# Shaping a minibinder against a Tad2 protein

The starting design is a 71-residue minibinder that the prediction cannot place reliably on its target, a Thoeris anti-defense Tad2 family protein from Klebsiella michiganensis.

Target sequence: YVWCVTVGTKLPQDTTGNVNMNYEQAIESAKNGGKVKRVGWPEGEFIYYLDGVYVIQYAAGGDNTYITSDFDIQSEDWLDI

Starting design: SPSPKDRVHVRAVLSDGKVHEVLLPKDYTDDDLKAAFADVGLDLDKYEIIQVTEQETPNGIMVTLSLKKKN

This is the structural model for those sequences.
Amino acid sequence: YVWCVTVGTKLPQDTTGNVNMNYEQAIESAKNGGKVKRVGWPEGEFIYYLDGVYVIQYAAGGDNTYITSDFDIQSEDWLDI
Amino acid sequence: SPSPKDRVHVRAVLSDGKVHEVLLPKDYTDDDLKAAFADVGLDLDKYEIIQVTEQETPNGIMVTLSLKKKN
């Protein structure tokens, strides 16, 4: 666990309750074998990393190469599944 | 806790993987929706909505529209 939660730097992090990730953290989690989603995405929709590319799985079925958006990049409500 | 009731994130998910997202007031109309997506380059008149989901989040309501191109 290399994440610092009590350092006096300017980090708005709060370790109380559930920890949501920002975009950079979510992408790193996916690259390390995780599955990530924004909290509002329907069940069955998530991003994962496969063979050098990020893939989005759709709740309605199917998948595709993940294409980022400004809303995704600016979101701080990403979750590991 | 009470969420911002005046905000709705509307995500349009296309079958080719492209996603458009817009922010609208909770009482948005169909015309508001069309105009908002037109501003980001998506002409909703060319698509059929095949699925709609709603999810309440701490940041407001997120609506996801699954779109299939007509013809």

Every structure and outcome here comes from computation, not from experiment. Each swap is made in the binder and judged against the reference, meaning the best design so far.

## 1. Pro58→Leu

Problem: Pro58 lies in a loop and has no dependable contacts. What happens when leucine replaces its rigid ring?

Solution: Predicted affinity falls. The binder's placement is still uncertain, so contacts cannot explain the loss.

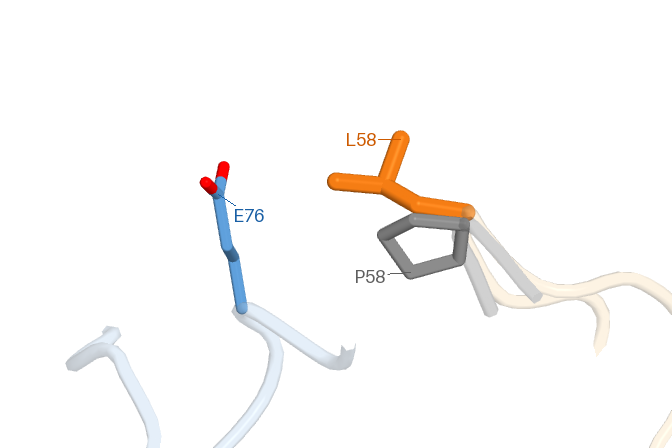
Pro58→Leu near target Glu76, with the old binder laid onto the new pose, the old side chain gray, the new one orange and the target blue. These views use one predicted model apiece and draw its polar contacts as dashes; only those that persist from model to model count as bonds in the text.

## 2. Thr64→Asn

Problem: Thr64, on strand 4, has no assignable partner either. Does a different polar side chain matter?

Solution: The swap is expected to help, and this design becomes the reference. Binder Asn64 hydrogen-bonds to the backbone of target Gly40 and rests against target Pro42. Its amide reaches farther than threonine's hydroxyl, which may anchor the strand to this target loop.

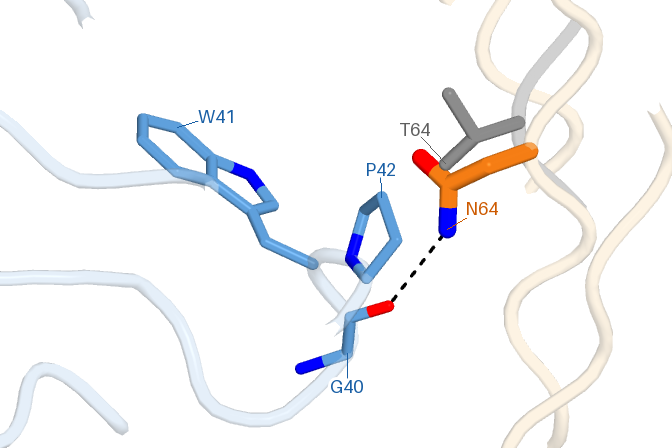
Thr64→Asn with target Gly40, Trp41 and Pro42.

## 3. Met62→Trp

Problem: Met62, also on strand 4, lies against target Gly40. How does a large aromatic ring fare there?

Solution: The design underperforms in silico and no longer has a dependable placement. Glycine leaves its backbone exposed, and flexible methionine may fit that surface better than a rigid indole.

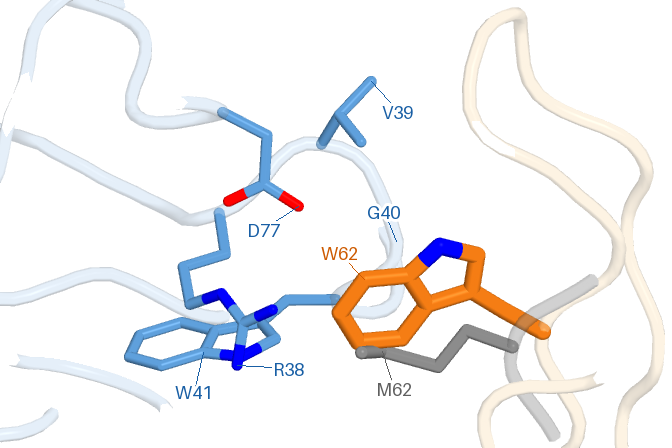
Met62→Trp with target Arg38, Val39, Gly40, Trp41 and Asp77.

## 4. Met62→Leu

Problem: What if leucine, close to methionine in size, faces target Gly40 instead?

Solution: Predicted affinity falls sharply, and the binding geometry becomes uncertain. Hydrophobicity alone seems insufficient; methionine's unbranched shape may matter.

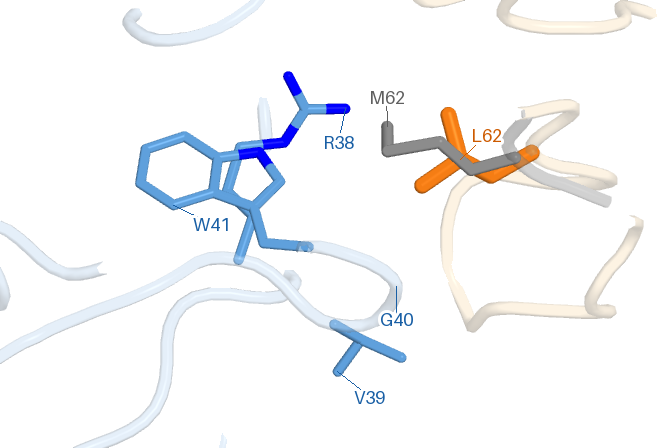
Met62→Leu with target Arg38, Val39, Gly40 and Trp41.

## 5. Thr53→Leu

Problem: Thr53, on strand 3, touches target Pro42. What does a larger, greasier side chain do beside that ring?

Solution: It brings a large predicted loss, with no reliable arrangement of the complex. Perhaps leucine needs more room than this spot offers.

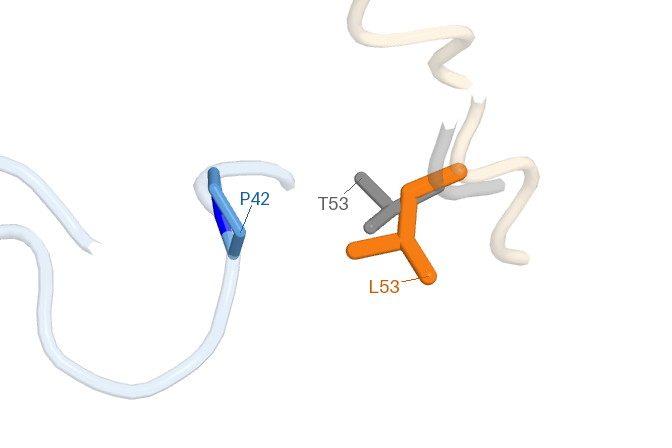
Thr53→Leu beside target Pro42, with the variant laid onto the reference's pose.

## 6. Gln55→Asn

Problem: Gln55, on strand 3, hydrogen-bonds to the backbone of target Val39 and contacts target Gly40. What follows from shortening it by one carbon?

Solution: Predicted affinity rises, and Asn55 joins Asn64 in the reference. It still lies against Gly40 and now bonds to that residue's backbone. The shorter amide probably suits the distance and has less flexibility to give up.

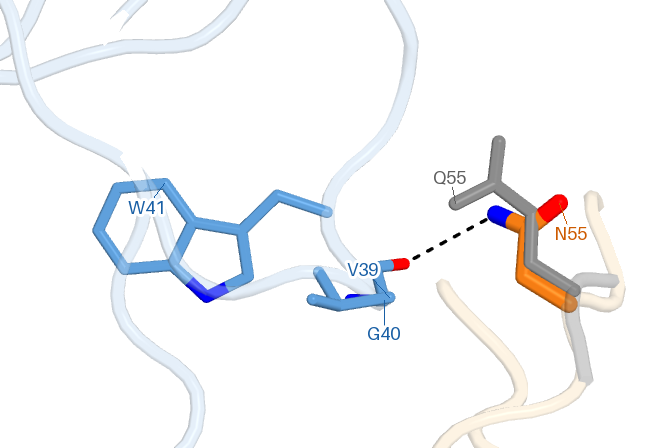
Gln55→Asn with target Val39, Gly40 and Trp41.

## 7. Ser66→Tyr

Problem: Ser66, on strand 4, makes no consistent contact with the target. What does tyrosine change?

Solution: The predicted gain is large, and Tyr66 is carried forward. It leans on target Glu45 and hydrogen-bonds to it, apparently spanning a gap that serine cannot.

The binder also shifts. Its Ser15 replaces Asp16 in making a backbone hydrogen bond to target Asn64. The bond from binder Gly17's backbone to target Tyr58 disappears, as does binder Asn64's contact with target Pro42.

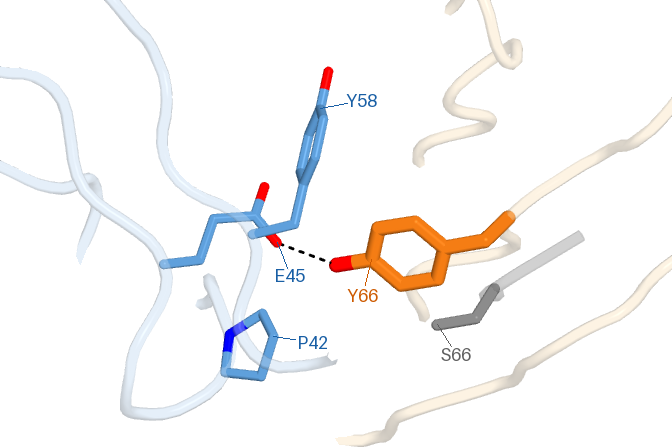
Ser66→Tyr with target Pro42, Glu45 and Tyr58.

## 8. Tyr66→Ile

Problem: Tyr66 both touches and bonds to target Glu45. How does isoleucine, a good strand former, compare?

Solution: It is predicted to destabilize the complex greatly. Ile66 finds no lasting partner, and the binder moves. Its Asp16 and Gly17 backbone bonds return, Ser15's goes, and its Pro58 meets target Asp77. These contacts apparently cannot make up for letting go of Glu45.

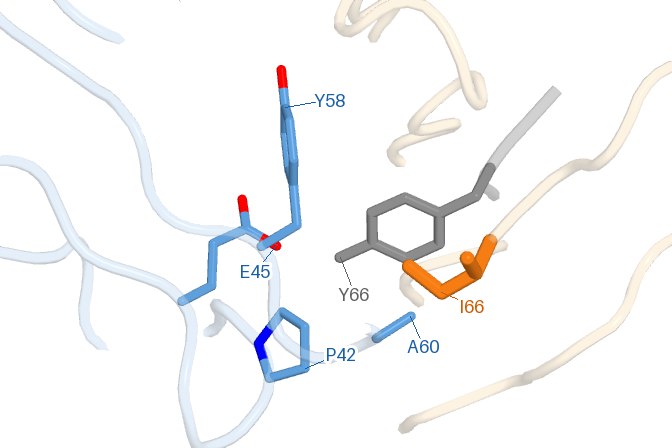
Tyr66→Ile with target Pro42, Glu45, Tyr58 and Ala60.

## 9. Met62→Thr

Problem: Met62 still covers target Gly40. What about small, polar threonine?

Solution: This swap is expected to hurt. Thr62 keeps the contact, but binder Asn55 loses its hydrogen bond to the Gly40 backbone. Methionine's long, pliable chain may help hold that neighboring bond in position.

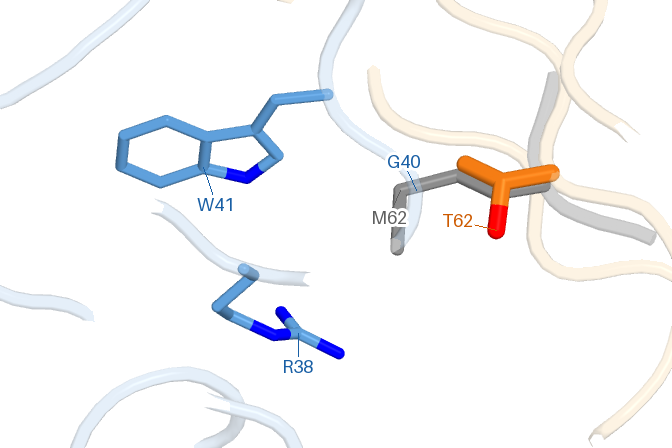
Met62→Thr with target Arg38, Gly40 and Trp41.

## 10. Arg11→Gln

Problem: Arg11, on strand 1, lies against target Trp41 and forms a salt bridge with target Glu45. What happens with a polar but neutral residue?

Solution: Predicted affinity falls steeply, and the binder cannot be placed with confidence. Glutamine is shorter and uncharged, so it probably compromises both interactions.

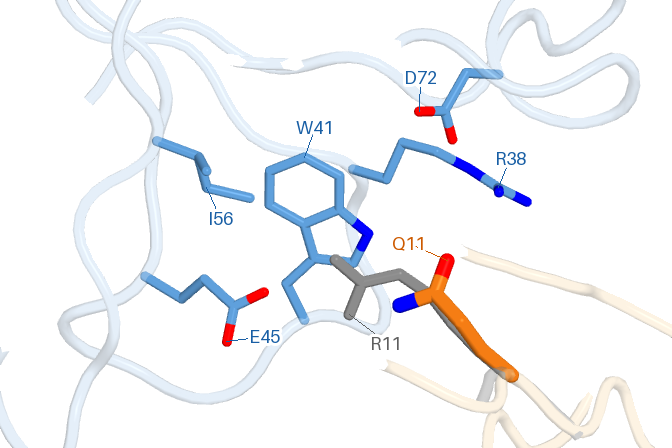
Arg11→Gln, laid onto the reference's pose, near target Arg38, Trp41 and Glu45.

## 11. Tyr66→Phe

Problem: Tyr66 meets target Glu45 through packing and a hydrogen bond. How does the ring do without its hydroxyl?

Solution: The design underperforms badly in silico. The binder shifts, bringing its Phe66 and Asn64 against target Pro42 while its Thr53 loses that contact. Binder Gly17 bonds to target Tyr58, binder Pro58 reaches target Asp77, and the Ser15 bond is lost. Since only the hydroxyl is removed, its bond to Glu45 likely underlies tyrosine's advantage.

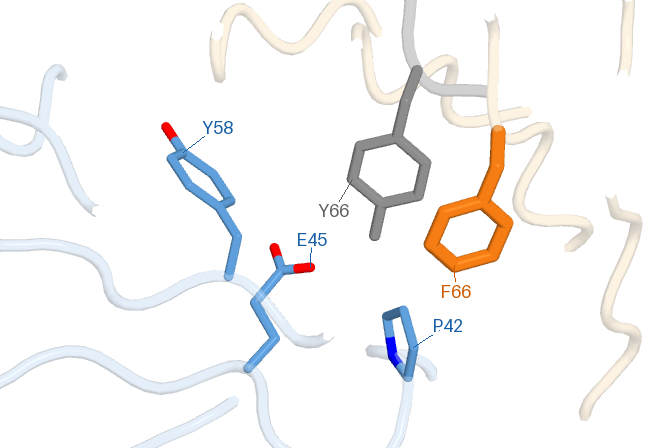
Tyr66→Phe with target Pro42, Glu45 and Tyr58.

## 12. Asp16→His

Problem: Asp16, in a loop, only grazes target Asn64 and Ile67. Does histidine make a difference?

Solution: The result is a predicted loss. His16 brushes the same residues, so the contacts leave the cause open.

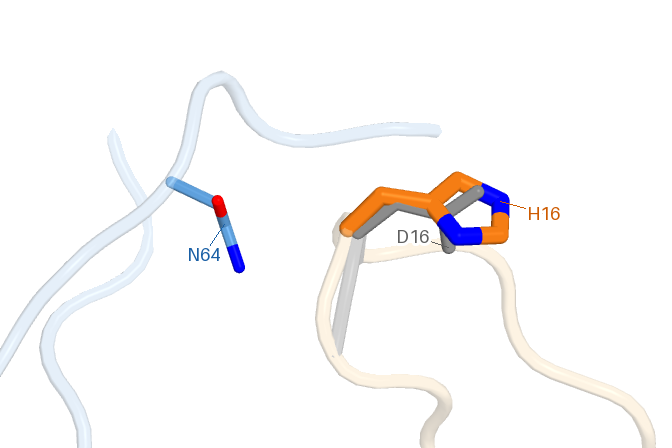
Asp16→His beside target Asn64.

## 13. Arg11→Leu

Problem: Arg11 has an aromatic partner, target Trp41, and a charged one, target Glu45. How does a hydrophobic replacement fare?

Solution: It is expected to hurt severely, and no dependable binding geometry remains. As with glutamine, the likely cause is the loss of arginine's reach and charge, though these designs do not separate the two.

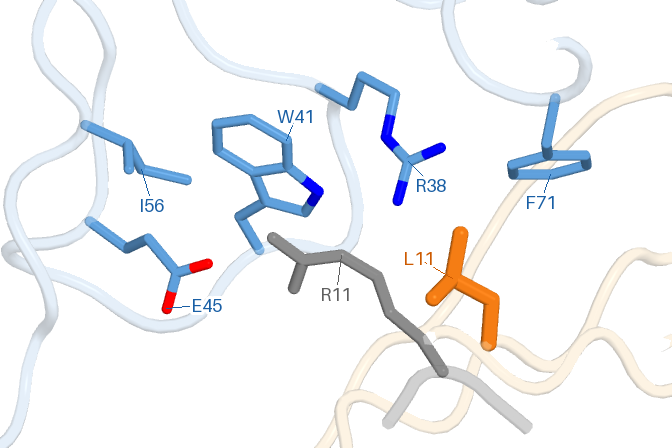
Arg11→Leu with target Arg38, Trp41, Glu45, Ile56 and Phe71.

## 14. Tyr66→Pro

Problem: Tyr66 reaches from strand 4 to target Glu45. What does proline do in its place?

Solution: Predicted affinity falls far. Pro66 holds no steady contact, and the binder shifts with the same gains and losses as for isoleucine, while its Thr53 also leaves target Pro42. The missing Glu45 bond is again the likely cause, and proline may also distort the strand.

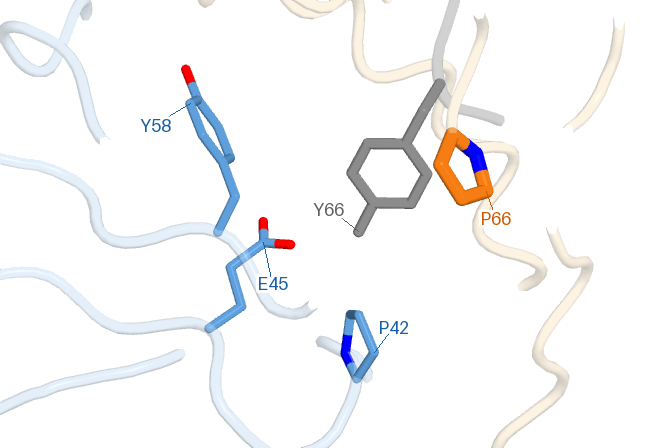
Tyr66→Pro with target Pro42, Glu45 and Tyr58.

## 15. Asp16→Tyr

Problem: Asp16 sits just within reach of target Asn64 and Ile67. What comes of a long aromatic side chain here?

Solution: A large predicted loss follows. Tyr16 skims only target Asn64, too small a contact change to explain the result. Given histidine's outcome too, the loop may prefer aspartate's size or charge.

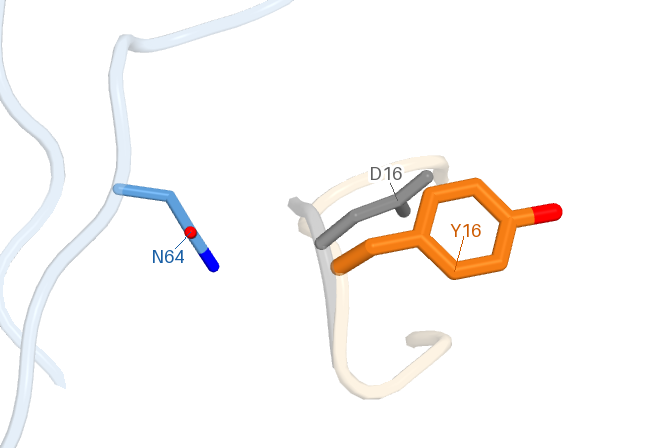
Asp16→Tyr beside target Asn64.

## 16. Lys5→Pro

Problem: Lys5, in a loop near the binder's N-terminus, has no regular target partner. What does stiffening it with proline do?

Solution: Predicted affinity is essentially unchanged, and the reference keeps Lys5. Pro5 does not engage the target either, which probably explains the indifference.

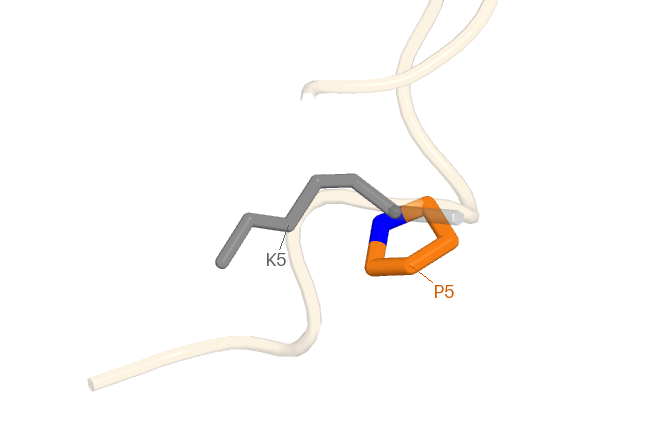
Lys5→Pro, with no target residue near enough to draw.

## What this target wants

The best design is Gln55→Asn/Thr64→Asn/Ser66→Tyr. It far outperforms the start in silico, and its interface is predicted with confidence.

Final design: SPSPKDRVHVRAVLSDGKVHEVLLPKDYTDDDLKAAFADVGLDLDKYEIIQVTENETPNGIMVNLYLKKKN

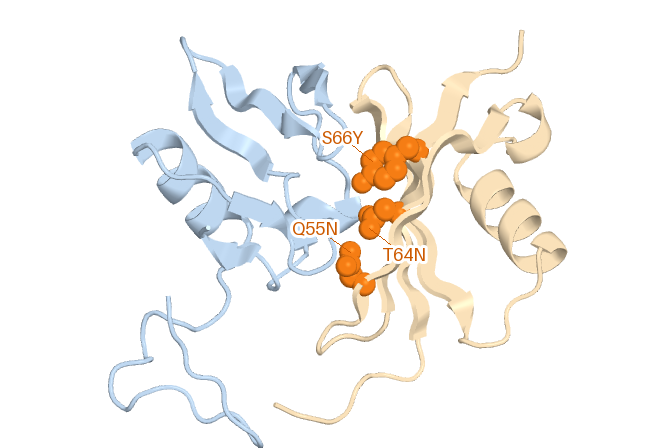
The whole final complex, with the target pale blue, the binder pale orange and the side chains from Gln55→Asn/Thr64→Asn/Ser66→Tyr as orange spheres.

The predictions favor a double hold on target Glu45: a long, positive arginine at binder position 11, which also lies against target Trp41, and a hydroxyl-bearing tyrosine at 66. Along the target's Val39–Pro42 loop, they favor short amides at binder positions 55 and 64 for bonding to the Gly40 backbone, flexible methionine at 62 and compact threonine at 53.

Other modelled contacts are untested by swaps. Binder His9, Glu21 and Leu23 gather at target Phe71, and Glu21 forms a salt bridge with target Arg38 while lying near the like charge of target Asp72. Binder Val13, Val19 and Thr57 touch target Tyr58, Ser69 and Val39, respectively.

The predictions argue against giving up either Glu45 partner, putting branched or bulky residues at 62, introducing leucine at 53 or 58, or replacing Asp16 with an aromatic ring. Here, well-placed polar groups appear to count for more than added hydrophobic bulk.